# Nanobody design against TehB

The target is the tellurium resistance protein TehB from Sulfurovum sp.

Target sequence: MAIEDKERWNTKYQNKQTPNLPTEIVKEYASFSSGKVALDVACGLGRHSKYLAKQGFKVDALDISSVAISKLQNIENITAIEVDFDTYTLQKEKYDLIVCTYYLERKIFSQMIDALKPNGILIMETFIQHAINEREPSNPLFMLHSGELESFFKKRCEILHIKEWIDSDYQGFKTMKTSMVARKKRE

Starting nanobody, numbered sequentially rather than by an antibody scheme: QVQLQESGGGLVQAGGSLRLSCAASGTIVSDNAMGWYRQAPGKERELVAGILSEDFTTYADSVKSRFTISRDNAKNTVYLQMNSLKPEDTAVYYCAAGRSGPRGEVYWGQGTQVTVSS

Here is the predicted structure of the unmutated complex.
Amino acid sequence: MAIEDKERWNTKYQNKQTPNLPTEIVKEYASFSSGKVALDVACGLGRHSKYLAKQGFKVDALDISSVAISKLQNIENITAIEVDFDTYTLQKEKYDLIVCTYYLERKIFSQMIDALKPNGILIMETFIQHAINEREPSNPLFMLHSGELESFFKKRCEILHIKEWIDSDYQGFKTMKTSMVARKKRE
Amino acid sequence: QVQLQESGGGLVQAGGSLRLSCAASGTIVSDNAMGWYRQAPGKERELVAGILSEDFTTYADSVKSRFTISRDNAKNTVYLQMNSLKPEDTAVYYCAAGRSGPRGEVYWGQGTQVTVSS
């Protein structure tokens, strides 16, 4: 049920068990945005929302966790909204920049492209399924797979950056990660 | 609610072919990661083939180049073409549908038996 997932994430955020620094890909590529209206998808405690706000963006910060969202209230240039992406639809052609890190929902891939303004920028980084992963996922079908982001987004976007690499999670286990920067094609 | 109906299983001699079908209702196959899993007696259920965002496909190493997953969005159906079948492909094959995300919902078919005789 959605409430069980919400409660799991609320507990995790109360215990502060998530990273608090912006990812390098967001720091490197946020300046590629020609405008200053941004979306932080599944924002958590808002590491990227806060970073982008300091860079002059007006940020919509969306997450399912009421705890995470409550911690983002009353921050200048951040509009924090509790949403469930099972039922929420992104507004079309609103954003110059969308950031979506360590969150995978395939049904919103097209919505994120639609939500970008022409020439808008999408930044993604997350885990991918790979034989080197030392933690076995509960269901490998529902992980992102090697090459999947590029294959999907190249149809409507120019791929400015794509990388897959071996890294470690916070407990030191090997994991394969991917990152992508895509620009919505004009049309 | 969500229902997945497999068909096309059966008995086949080694080297033969079968085509499995998975007709979905209560969900749209193009909105989901769709896959075929198999479970041989005494073994864990394993992902055999997946069709993910749009037409992106993935395969277990043991079936790569012999099996092909595809979908027909107009019929809301996913297929598994199995060629050059081997006795070790003998298993119950399950269609699966789901979305990644906080809920992690997975829907399963009842399974269809594939038996490959030597």

Every structure and outcome here reflects a computed view of the interface, not a laboratory measurement.

## The CDR2 and CDR3 loops

Q: Is the predicted effect of the binder replacements L52→V and F56→R on affinity positive, negative, or null?

A: Strongly negative. In the starting CDR2, L52 rests against target R106, H145 and E148, while F56 covers target G147, E148 and S151. The variant has no reliable bound pose. Trading a flat ring for a flexible, charged chain may cost packing, but the two replacements are not tested separately.

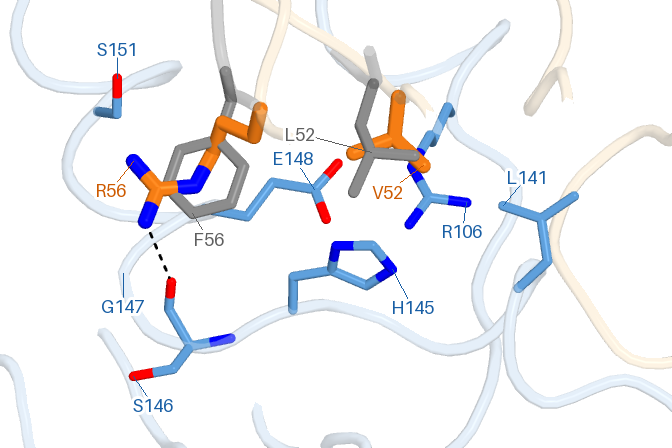
L52→V and F56→R, with old side chains in gray, new ones in orange, and target residues, including R106, H145 and E148, in blue. Dashes in these pictures mark polar contacts in a single prediction; the text follows the consensus of the predictions, so the two can differ.

Q: Claim: the variant with S100→G and P102→R is a better predicted binder than the running best. Agree or disagree?

A: Agree, it is predicted to bind better, and both replacements carry forward. In CDR3, G100 gives up serine's hydrogen bond to the target L104 backbone. R102 keeps proline's packing against target W9 and Y103, and exchanges contacts with target D5 and R8 for a salt bridge to D63 and hydrogen bonds to Y13 and the A42 backbone. Arginine's reach and glycine's flexibility may both contribute.

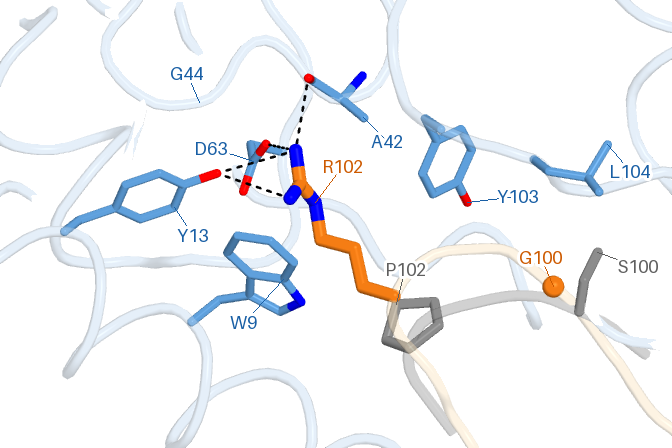
S100→G and P102→R with target W9, Y13, D63, Y103 and L104.

Q: Is binding expected to be tighter or looser after L52→I, G98→S, R99→G and G101→V?

A: Much looser, by prediction. The variant cannot be placed with confidence. In the running best, binder R99 forms salt bridges with target D86 and E105, and binder G101 shares a backbone hydrogen bond with target L104. Removing that charge while giving two glycines side chains could disrupt CDR3.

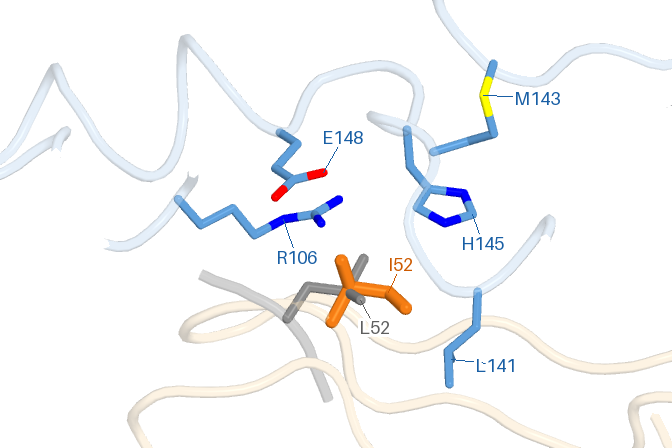
L52→I beside target R106, H145 and E148.

Q: True or false: compared with the running best, L52→K and G104→D change predicted binding very little.

A: False; predicted binding deteriorates sharply. Binder L52 lies against target H145 and E148, and binder G104 grazes target F142. Lysine might seem a good partner for target E148, but target R106 is also nearby, and the aspartate brings charge toward an aromatic ring. With no dependable pose, either explanation is tentative.

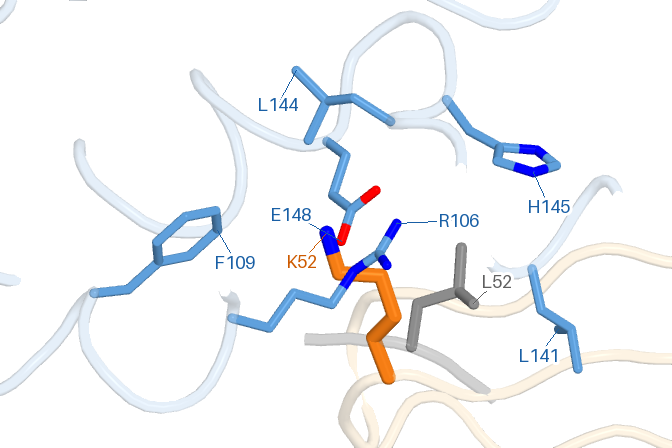
L52→K, overlaid on the earlier design's pose, with target R106, H145 and E148.

Q: Do L52→V, S53→G, T58→I and R103→S have a positive, negative, or null effect on computed affinity?

A: Positive, and all four join the running best. Binder V52 packs against target R106 as well as H145 and E148, and I58 offers target H145 a more hydrophobic neighbor. Binder G53 loses serine's hydrogen bonds to target E148, while S103 only brushes target D5 and R8.

Elsewhere, the hydrogen bond from binder Y37 moves from target N139 to the L141 backbone, binder D55 gains a salt bridge with target K155, and binder G101 loses its backbone bond. Binder R102 now pairs with target D5 and D86. The gain may come from this overall resettling.

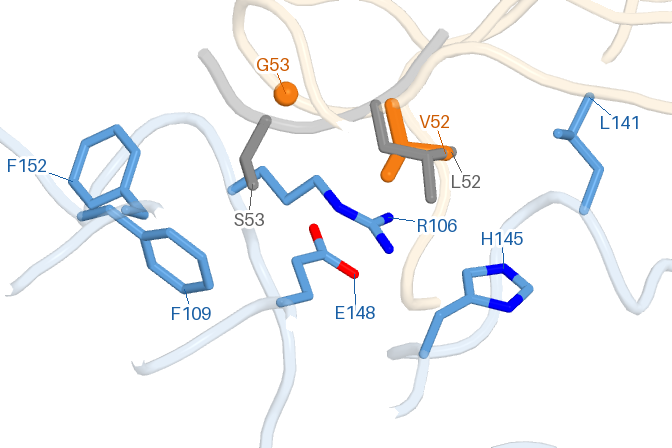
L52→V and S53→G near target R106, F109, E148 and F152.

Q: Claim: A33→T with F56→R improves on the running best. Agree or disagree?

A: Disagree; it is predicted to bind far worse. Binder A33, in CDR1, fits against target L141 and F142, where a branched threonine could be crowded. No trustworthy pose emerges, as in the earlier variant with F56→R, which strengthens the suspicion that the ring matters.

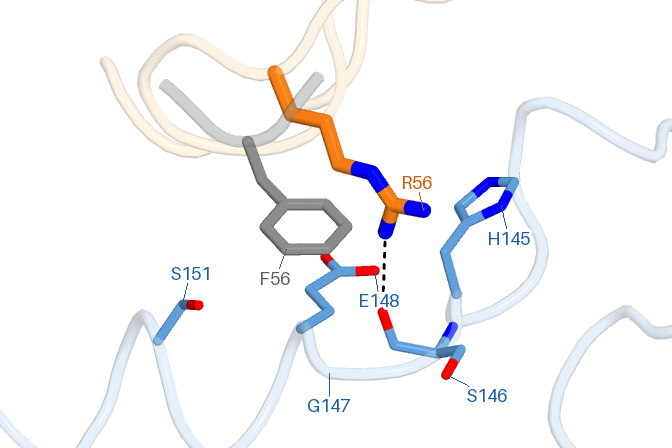
F56→R beside target G147, E148 and S151.

Q: Tighter or looser binding after V52→M, I58→V, G100→E and R102→T?

A: Far looser, as modelled. Binder M52 and V58 keep the same partners, and E100 gains a salt bridge with target R106. However, T102 loses arginine's bridges to target D5 and D86, and binder D55 loses its bridge to target K155. The new charge pair apparently cannot compensate.

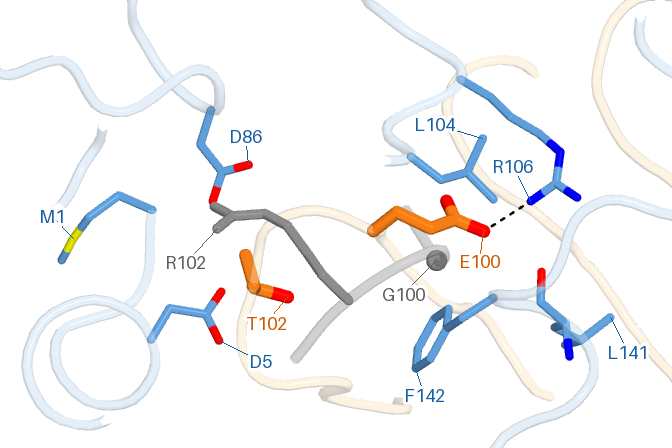
R102→T and G100→E, with the old binder overlaid on the new pose, near target D5, D86 and R106.

## Around target L141 and R106, and along CDR3

Q: True or false: V52→N and A96→V leave predicted binding nearly unchanged.

A: False; it falls steeply, and the bound arrangement is uncertain. Asparagine puts a polar amide where binder V52 packs among target R106, H145 and E148. Valine adds bulk where binder A96 just reaches target L141. Either could spoil the fit.

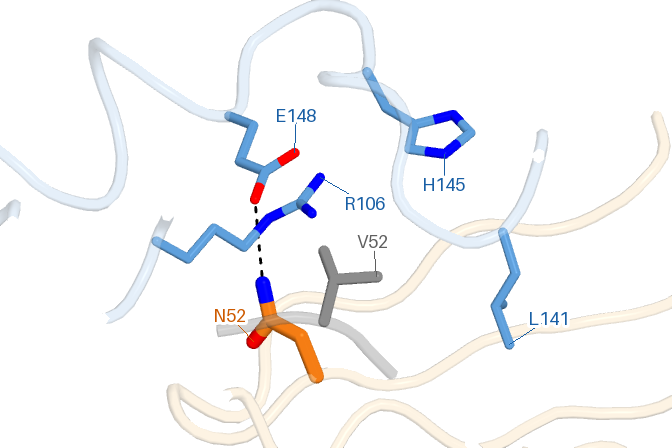
V52→N among target R106, L141, H145 and E148.

Q: Is the expected effect of D31→N and G50→S on affinity positive, negative, or null?

A: Negative, by a wide margin. Binder D31 only skims target R106 and K107, as binder G50 does target L141, and the variant has no reliable pose. These light contacts do not explain so large a loss, though reduced charge attraction or crowding could contribute.

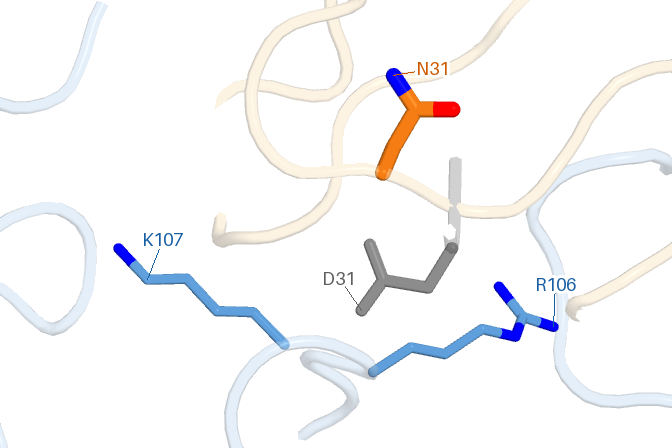
D31→N, overlaid on the earlier design's pose, with target R106 and K107.

Q: Claim: the variant with R99→M and R102→K is a better predicted binder than the running best. Agree or disagree?

A: Disagree; it is expected to bind worse. Binder residue 99 grazes target F142 either way. K102 keeps the positive charge but finds no steady partner, whereas arginine bridges target D5 and D86. Arginine's longer reach and forked tip may matter here. Binder V52 also loses contact with target H145.

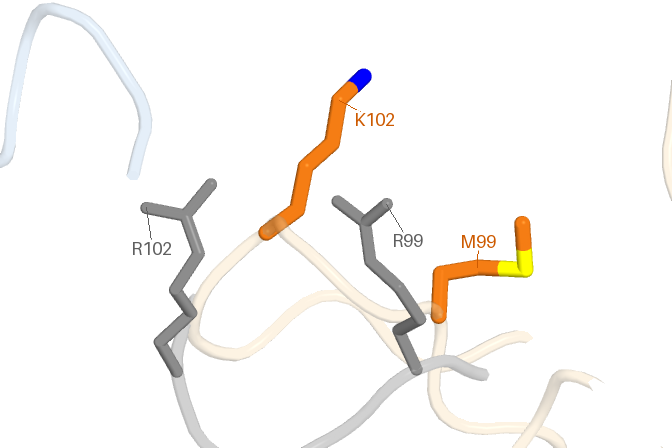
R102→K and R99→M, with the old binder overlaid on the new pose and no target residue close enough to draw.

Q: Tighter or looser binding after D55→S, F56→H, R102→Q and S103→N?

A: Much looser in the prediction. Binder S55 reduces the salt bridge with target K155 to a hydrogen bond, and H56 no longer reaches target S151. Binder Q102 leans on target Y103 instead of pairing with the aspartates, while N103 stays peripheral. Losses of charge pairing and packing probably add up.

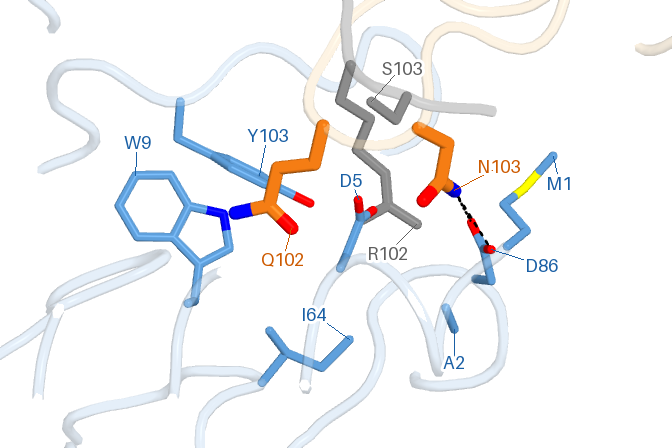
R102→Q and S103→N near target D5, D86 and Y103.

Q: True or false: G50→A, V52→A, S103→R and E105→K make little difference to modelled binding.

A: False; it weakens greatly. The smaller A52 retains target R106 but loses H145 and E148, and the binder's new positive charges form no salt bridges. Binder A33 loses target F142, and binder Y37 switches from target P140 and the L141 backbone to N139. Added packing by binder E54 against target F152 and K155 seems insufficient to offset this.

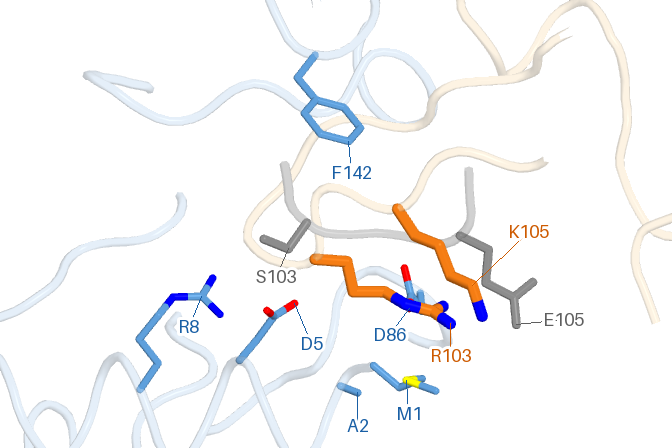
S103→R and E105→K near target M1, D5 and F142.

Q: Do D31→E and G100→E have a positive, negative, or null effect on predicted affinity?

A: Strongly negative. Binder E31 holds no steady contact. Binder E100 again forms a salt bridge with target R106, but sits close to the like charge of target E105, while binder Y37 loses its hold on target L141. Both variants containing E100 fare badly, suggesting that glutamate here disturbs more than its bridge repays.

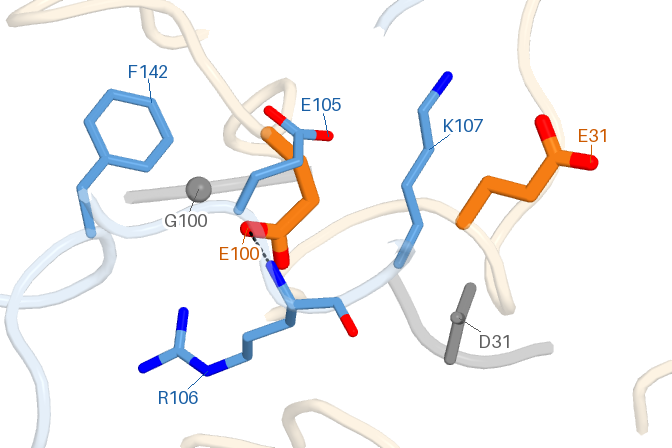
G100→E and D31→E with target E105, R106, K107 and F142.

Q: Claim: G50→H with G104→K outperforms the running best. Agree or disagree?

A: Disagree; predicted binding is far worse. Binder H50 packs against target L141 and H145, hydrogen bonding to the latter, and the K104 backbone bonds to target N139. Yet the pose shifts: binder A33 leaves target F142, and binder Y37 loses target P140 and its bond to the L141 backbone. The new contacts appear to displace more useful ones.

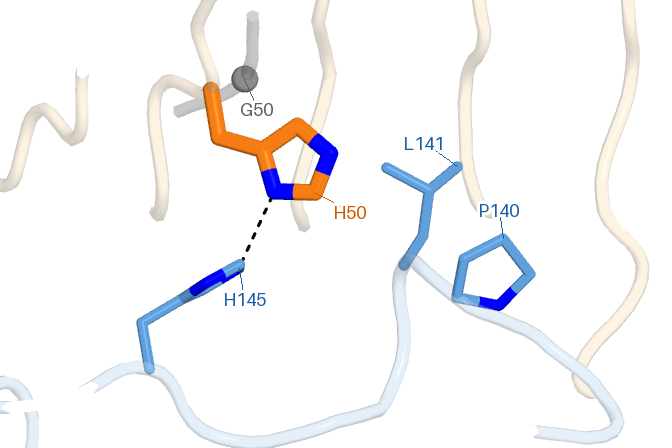
G50→H beside target P140, L141 and H145.

Q: Tighter or looser binding after G50→L, G98→F, R99→K and V106→N?

A: It is computed to be far looser, with no convincing pose. Binder G50 and G98 lie at the edges of target L141 and F142, respectively, where large side chains may not fit. Asparagine also replaces the hydrophobic V106 that the binder sets against target F142.

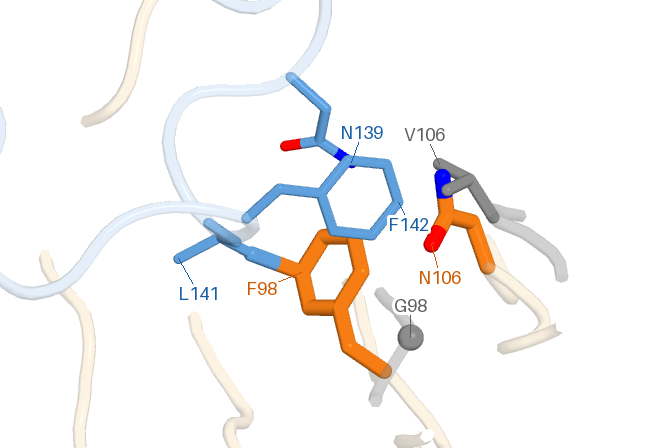
G98→F and V106→N near target N139, L141 and F142.

Q: True or false: compared with the running best, D31→W and N32→F change predicted binding very little.

A: False; predicted binding improves, and both replacements are kept. Where aspartate makes only glancing contact, binder W31 packs against target R106 and K107, whose long, positively charged side chains suit an aromatic face. Binder F32 has no steady target contact, though an indirect contribution cannot be excluded. Meanwhile, binder F56 takes over from V52 at target H145, and binder E54 loses its bridge to target K155.

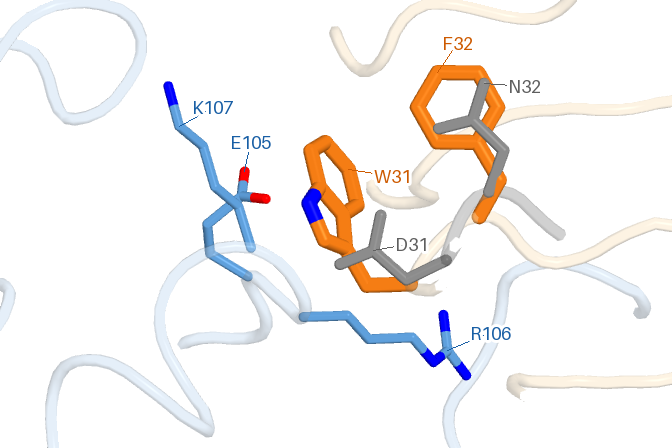
D31→W and N32→F with target E105, R106 and K107.

## The whole interface

The best design overall carries D31→W, N32→F, L52→V, S53→G, T58→I, S100→G, P102→R and R103→S. It is predicted to bind far better than the start, with moderate confidence in the modelled interface.

Final sequence: QVQLQESGGGLVQAGGSLRLSCAASGTIVSWFAMGWYRQAPGKERELVAGIVGEDFTIYADSVKSRFTISRDNAKNTVYLQMNSLKPEDTAVYYCAAGRGGRSGEVYWGQGTQVTVSS

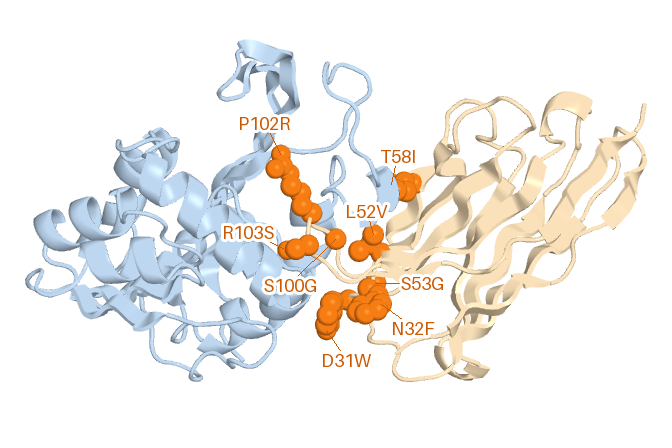
The final complex, with the target pale blue, the binder pale orange, and side chains that differ from the start as orange spheres.

The predictions favor hydrophobic cover for the target's P140, L141 and F142 loop, supplied by binder A33, Y37, L47 and V106, with Y37 also bonding to the target backbone. In CDR2, they favor a compact aliphatic V52 against target R106 and E148, I58 against target H145, and an aromatic F56 across target H145, G147, E148 and S151. In CDR1, a broad ring at 31 appears to suit target R106 and K107.

The favored charges are an acid at binder 55 for target K155 and arginines in CDR3. In the final model, binder R99 bridges target D86 and E105 despite nearby K107, and binder S103 hydrogen bonds to target D5. Binder R102 has no notable contact there, although every variant replacing it fares worse.

Because replacements come in groups, the cautions are inferences. The predictions disfavor any side chain at binder G50, glutamate at 100, charged or polar residues at 52, and loss of the phenyl ring at 56. They also disfavor new contacts that come at the expense of the hold on the target's L141 loop.